Nanobody variants against an Enterobacterales zincin-like metallopeptidase toxin domain-containing protein

Target sequence: PKISSLMDYIGDGRRVSGHTGFLDGVRLSRSQINNIAKEMEKLGIKVIRKADKYLPPNARAAFDYGLRNIYLRKNATLYEVYHEVIHAKQFAKIGREAYEALGRLSREEHVLNEILKSKNLFNEAEIAHAIKYVEGLREKFMMGLIN

Starting nanobody, numbered sequentially like the target: QVQLVESGGGLVQPGGSLRLSCAASGFTFSSGRGYHLGWFRQAPGQGLEAVAAIFSITGGIYYADSVKGRFTISRDNSKNTLYLQMNSLRAEDTAVYYCAAYRKAPDGGPKYQIYWGQGTLVTVSS

All structures and effects on binding described here are computed from models of the complex rather than measured.

Round 1 makes the mutation Tyr112→Asn in CDR3 of the binder, where the tyrosine rests against target Phe141. The variant is expected to bind about as avidly as the starting design, which remains the parent sequence. Asn112 keeps no steady contact, while binder Arg33 now meets target Leu102. The aromatic contact may be dispensable, or the new contact may offset its loss.

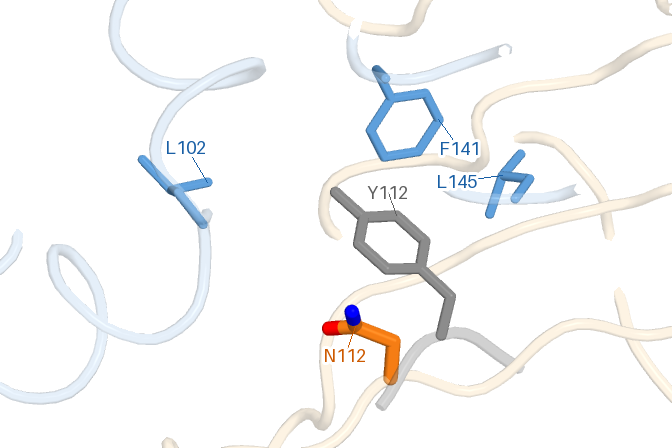
Tyr112→Asn with target Leu102, Phe141 and Leu145, showing the old side chain in gray, the new one in orange and target residues in blue. Each close-up shows one of several predicted models, with close polar atoms joined by dashes; the description keeps to bonds found in a majority of the models.

Round 2 tests Thr58→Ser + Gly60→Ser in CDR2. Thr58 hydrogen-bonds to target Glu109 and Arg138 and lies against Glu109, Leu112 and Asn113, whereas Gly60 only grazes Arg138. The prediction is for worse binding, and the pair is dropped. The variant cannot be placed reliably on the target. Serine may miss the packing of threonine's methyl group, or position 60 may lack room for a side chain.

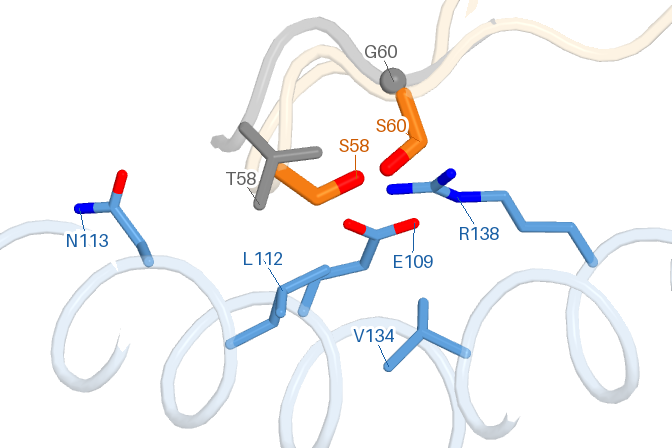
Thr58→Ser + Gly60→Ser overlaid on the parent pose, with target Glu109, Leu112, Asn113 and Arg138.

Round 3 combines Ile61→Leu + Tyr62→Arg, also in CDR2. Ile61 brushes target Arg138, and Tyr62 lies against target Glu139 and Met142. Under these mutations, modelled binding is worse, and neither is kept. No dependable pose emerges. Replacing an aromatic ring beside methionine with a charged group is a plausible cause, although the leucine could contribute.

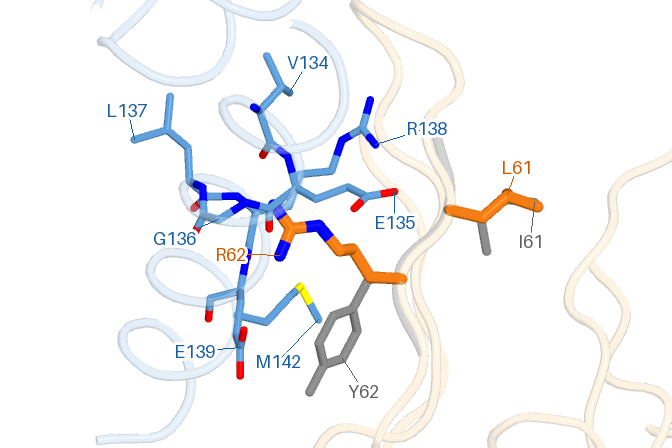
Ile61→Leu + Tyr62→Arg overlaid on the parent pose, with target Arg138, Glu139 and Met142.

Round 4 introduces Ser56→Lys at a CDR2 position in light contact with target Glu109. Predicted affinity is far lower than that of the parent sequence, which is retained. The variant's placement is uncertain, so no new contacts can be assigned. A long, positively charged side chain may fit poorly here despite the nearby glutamate.

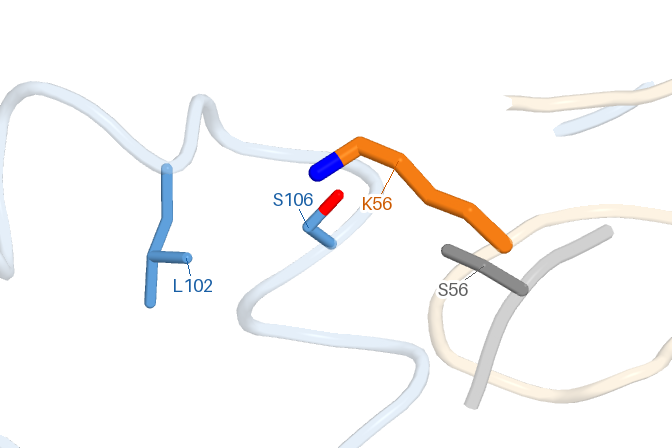
Ser56→Lys overlaid on the parent pose, with target Leu102 and Ser106.

Round 5 pairs Phe55→Trp + Ser56→Asp in CDR2. Phe55 sits among target Leu105, Arg138, Phe141 and Met142, and Ser56 just reaches Glu109. The computed verdict is detrimental, so the pair is set aside. The model settles on no trustworthy arrangement. The larger indole may crowd a site that accommodates a phenyl ring, but this round does not separate the two mutations.

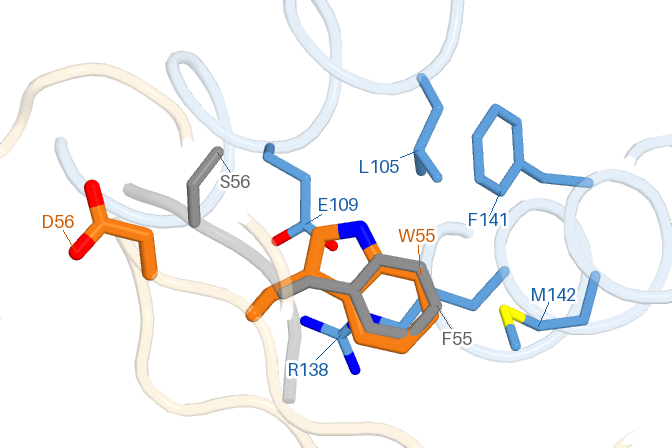
Phe55→Trp + Ser56→Asp with target Leu105, Glu109, Arg138, Phe141 and Met142.

Round 6 makes Pro106→Ile in CDR3, where the proline skims target Ala101. As far as predicted binding goes, the mutation is neutral, and the parent sequence stands. Isoleucine makes the same marginal contact, suggesting that this position is too peripheral for extra hydrophobic surface to matter.

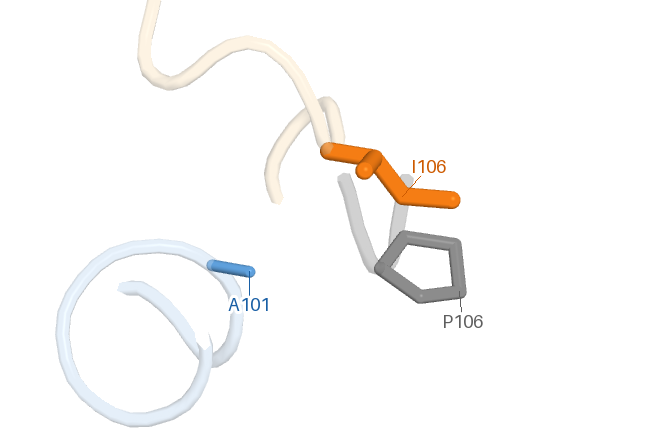
Pro106→Ile with target Ala101.

Round 7 tests Tyr102→Ile in CDR3, where the tyrosine contacts target Phe141, Met142 and Leu145. This binder is expected to bind far more avidly and becomes the parent sequence. Ile102 retains Phe141 and Leu145 but no longer reaches Met142. A compact, wholly nonpolar side chain probably fits this hydrophobic helical surface better than a bulky ring with a polar hydroxyl, even though it touches less of the target.

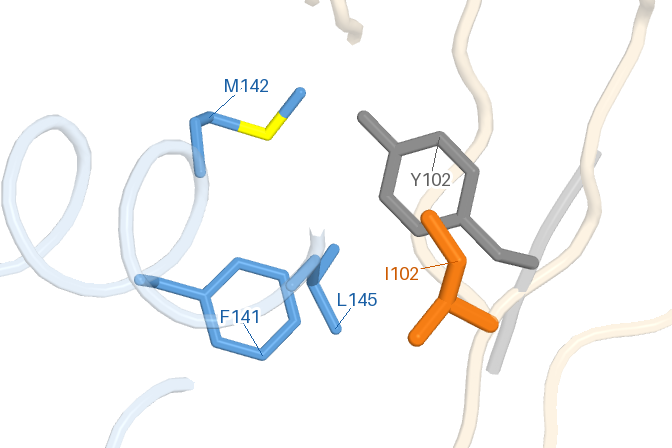
Tyr102→Ile with target Phe141, Met142 and Leu145.

Round 8 applies Gly34→Phe + Ile102→Lys. Gly34 in CDR1 has no persistent target contact, while Ile102 rests on target Phe141 and Leu145. The prediction is far worse binding, and both mutations are discarded. No reliable complex is obtained. Burying a lysine charge against nonpolar residues would be costly, and replacing the glycine might also distort CDR1.

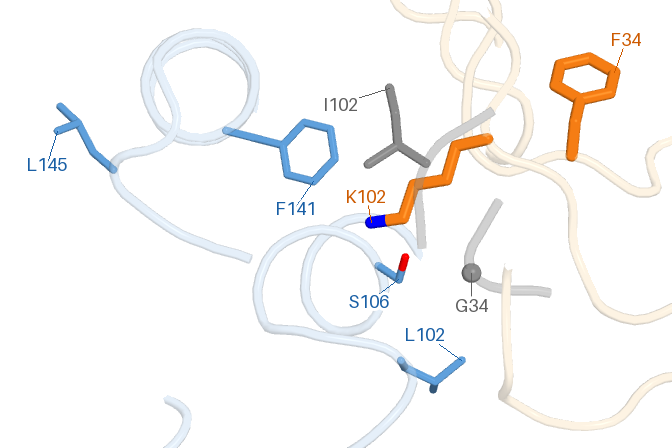
Gly34→Phe + Ile102→Lys with target Leu102, Ser106, Phe141 and Leu145.

Round 9 combines Phe55→Met + Ile102→Pro. Both original residues touch target Phe141, with Phe55 also meeting Leu105, Arg138 and Met142, and Ile102 meeting Leu145. Under this pair, modelled binding is much worse, and the parent sequence is unchanged. The pose is unresolved. Flexible methionine may substitute poorly for a flat ring, and proline may disturb the backbone at the base of CDR3; either could account for the loss.

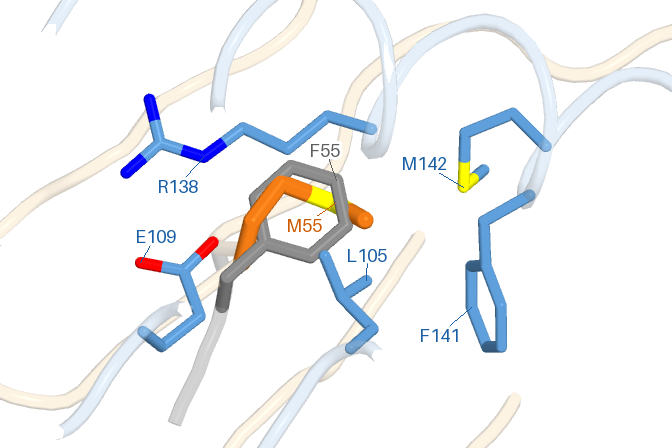
Phe55→Met overlaid on the parent pose, with target Leu105, Arg138, Phe141 and Met142.

Round 10 introduces Pro110→Glu at a CDR3 position with no stable target contact. Predicted affinity is similar to that of the parent sequence, so the mutation is not adopted. Glu110 nevertheless lies against target Arg104, hydrogen-bonds to its backbone and forms a salt bridge with target Arg107. The cost of desolvating the charges and losing proline's rigidity may cancel these gains.

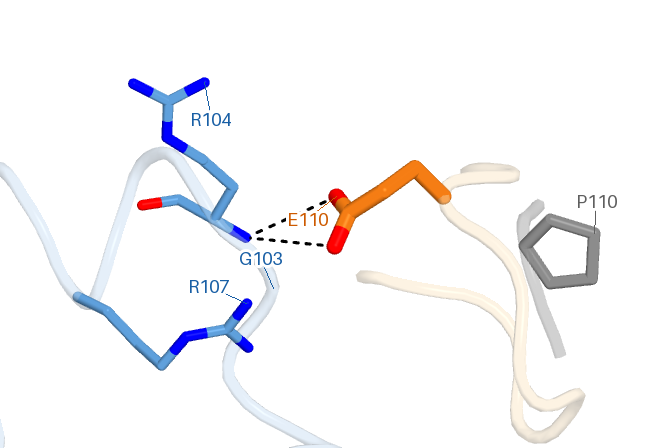
Pro110→Glu with target Gly103, Arg104 and Arg107.

Round 11 makes Ser56→His, replacing a serine that now grazes target Ser106 and Glu109. The computed effect is inconsequential, and serine stays. His56 forms a hydrogen bond to target Ser106. The position evidently has room for a polar ring, although the bond may only repay the cost of accommodating it.

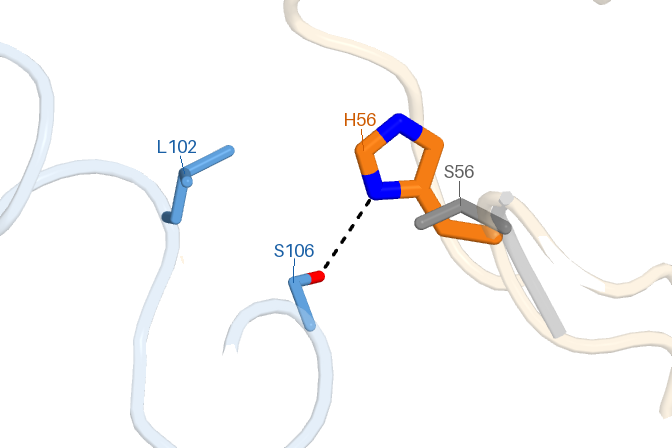
Ser56→His with target Leu102 and Ser106.

Round 12 tests Lys104→Phe + Ile114→Trp in CDR3. Lys104 runs along target Ala101, Leu102 and Gly103, and Ile114 contacts target Leu145. For predicted binding, the pair is strongly detrimental and is rejected. The binder has no well-defined placement. Either aromatic group could be too bulky, and removing lysine may forfeit a favorable charge near the end of a target helix.

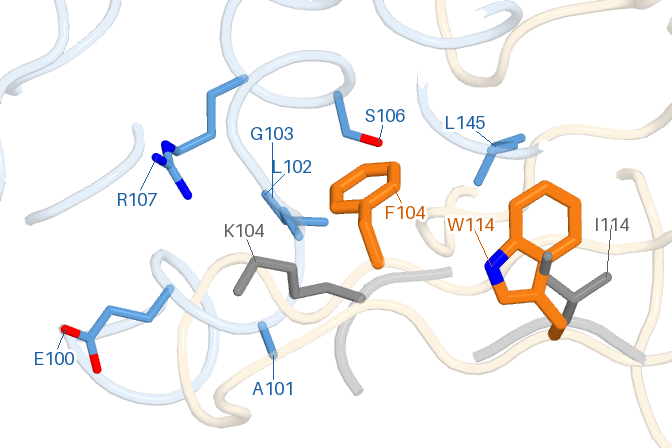
Lys104→Phe + Ile114→Trp overlaid on the parent pose, with target Ala101, Leu102, Gly103 and Leu145.

Round 13 applies Phe55→Val + Ser56→Arg. Phe55 occupies the site formed by target Leu105, Arg138, Phe141 and Met142, while Ser56 lightly contacts target Ser106 and Glu109. The variant is expected to bind far less avidly and is not carried forward. Its contacts cannot be read with confidence. Valine may leave the site underfilled, and arginine may share lysine's difficulty at position 56.

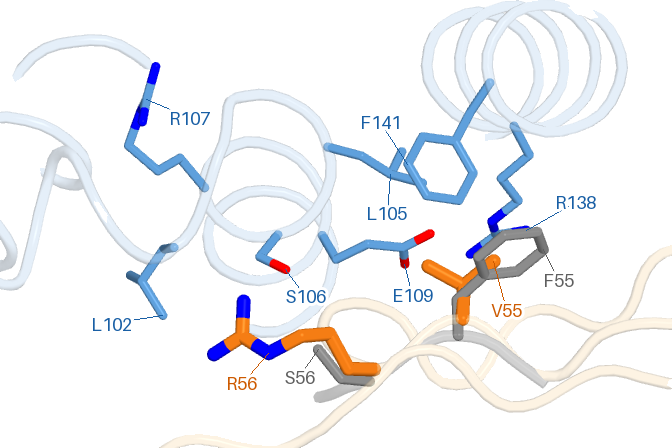
Phe55→Val + Ser56→Arg overlaid on the parent pose, with target Leu105, Ser106, Arg107, Glu109, Arg138 and Phe141.

Round 14 introduces His36→Asp in CDR1. The histidine sits against target Leu105 and Phe141 and hydrogen-bonds to target Ser106. The prediction is far worse binding, so histidine is kept. No credible pose is found. Aspartate probably loses the ring's packing while placing a charge beside hydrophobic side chains.

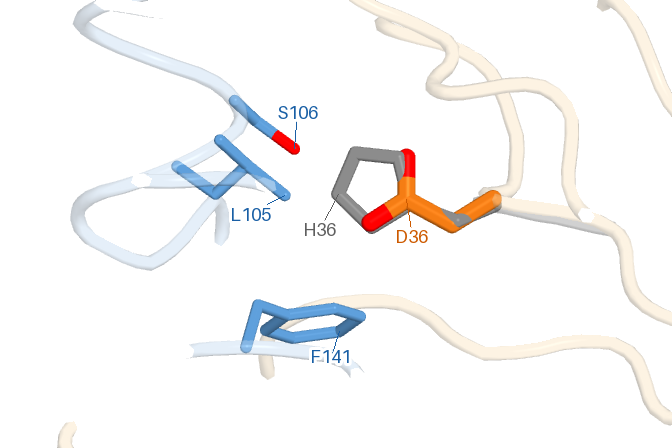
His36→Asp overlaid on the parent pose, with target Leu105, Ser106 and Phe141.

Round 15 combines Ile61→Thr + Pro110→Glu. Ile61 in CDR2 only brushes target Arg138, and Pro110 in CDR3 has no lasting contact. Under these mutations, modelled binding is better, and both enter the parent sequence. Thr61 still just reaches Arg138, while Glu110 again bonds to the backbone of target Arg104 and pairs with Arg107. Because Pro110→Glu alone is neutral, the threonine appears to matter, by itself or together with the glutamate. Its contacts do not explain why.

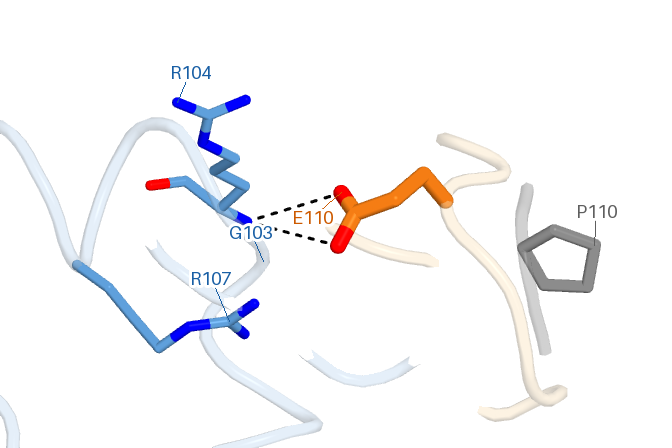
Pro110→Glu with target Gly103, Arg104 and Arg107.

Round 16 makes Ile114→Val in CDR3, where the isoleucine leans on target Leu145. Predicted affinity is similar, and the parent sequence stands. The shorter valine scarcely reaches Leu145, while binder Ser56 gains a hydrogen bond to target Ser106 and binder Glu110 meets target Gly103. The lost packing seems either minor or compensated elsewhere.

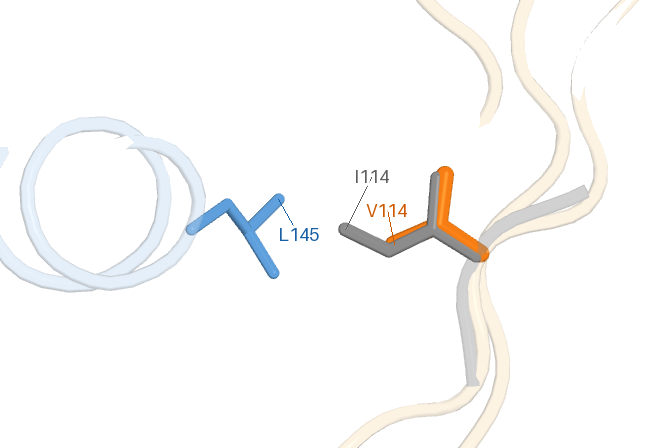
Ile114→Val with target Leu145.

Round 17 tests Arg33→Tyr in CDR1, where the arginine makes glancing contact with target Leu102. The computed verdict is inconsequential, and arginine remains. Tyr33 settles against Leu102, and binder Ser56 and Glu110 again engage target Ser106 and Gly103, respectively. Added packing at this apparent edge of the interface seems to count for little.

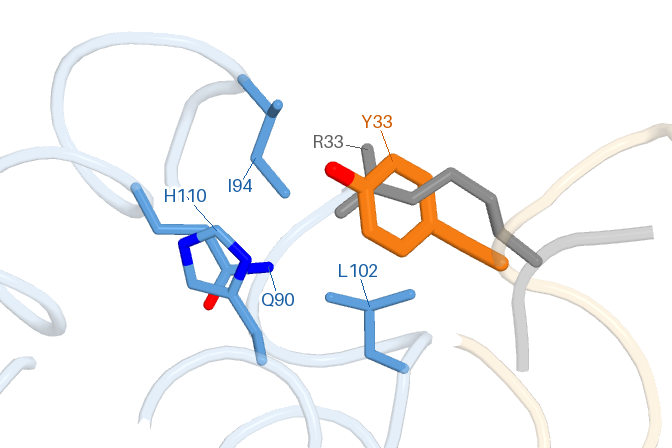
Arg33→Tyr with target Gln90, Ile94, Leu102 and His110.

Round 18 introduces Ser56→Asp in CDR2, where the serine lightly touches target Ser106 and Glu109. As far as predicted binding goes, the mutation is beneficial, and it is adopted. Asp56 hydrogen-bonds to target Ser106, and binder Glu110 gains contact with target Gly103. Histidine makes a bond to the same serine without benefit, so a short, charged acceptor may be what suits this spot. The result also points to Phe55→Trp as the liability in round 5, although the parent sequences differ.

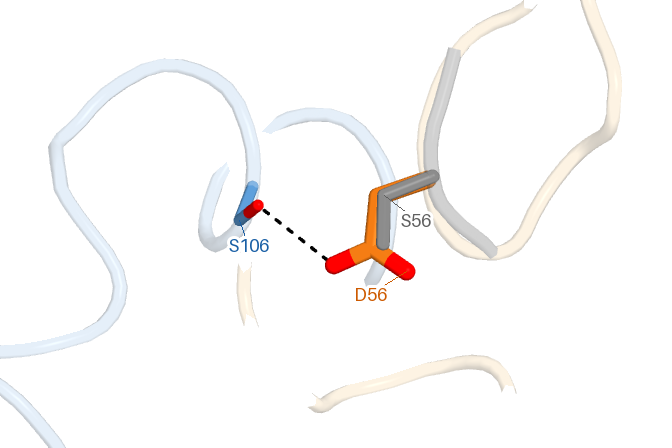
Ser56→Asp with target Ser106.

The best design of the series carries Ser56→Asp + Ile61→Thr + Tyr102→Ile + Pro110→Glu. Its interface is modelled with confidence, and it is predicted to bind far better than the starting nanobody.

Final sequence: QVQLVESGGGLVQPGGSLRLSCAASGFTFSSGRGYHLGWFRQAPGQGLEAVAAIFDITGGTYYADSVKGRFTISRDNSKNTLYLQMNSLRAEDTAVYYCAAIRKAPDGGEKYQIYWGQGTLVTVSS

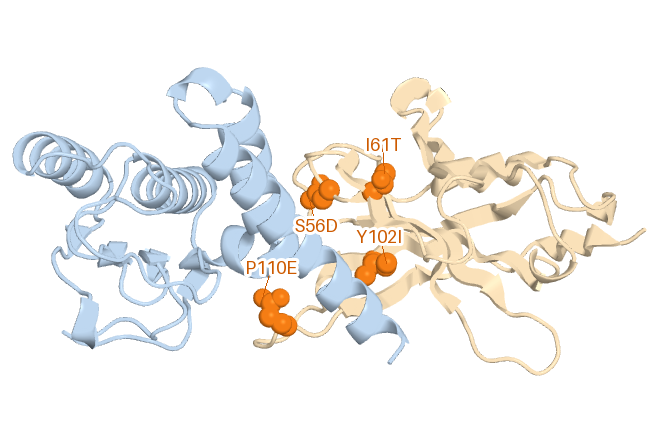
The whole final complex, with the target in pale blue, the binder in pale orange and side chains that differ from the start as orange spheres.

The predictions favor a binder that covers the target's helical hydrophobic patch of Leu105, Phe141, Met142, Leu145 and Ile146 with uncharged side chains of matching size. On the binder, this means histidine at 36, phenylalanine at 55, tyrosine at 62 and a compact aliphatic residue at 102, although the evidence for 55 and 62 comes only from paired mutations. Binder Phe40, Ala50 and Ala53 add to this cover but are untested, while positions 112 and 114 tolerate smaller residues.

Beside the patch, the models favor short polar side chains in CDR2, with binder Thr58 bonding to target Glu109 and Arg138, and binder Asp56 to target Ser106. They also favor binder Glu110, facing target Arg104 and Arg107, when accompanied by binder Thr61, and they retain binder Lys104 along target residues 100 to 103. Substitutions at binder positions 33 and 106 make little predicted difference. The clearest things to avoid are aspartate at 36 and lysine at 56. Paired mutations also argue, less directly, against replacing Phe55 or Thr58, placing arginine at 56 or 62, putting lysine or proline at 102, and adding large aromatic groups at 104 and 114.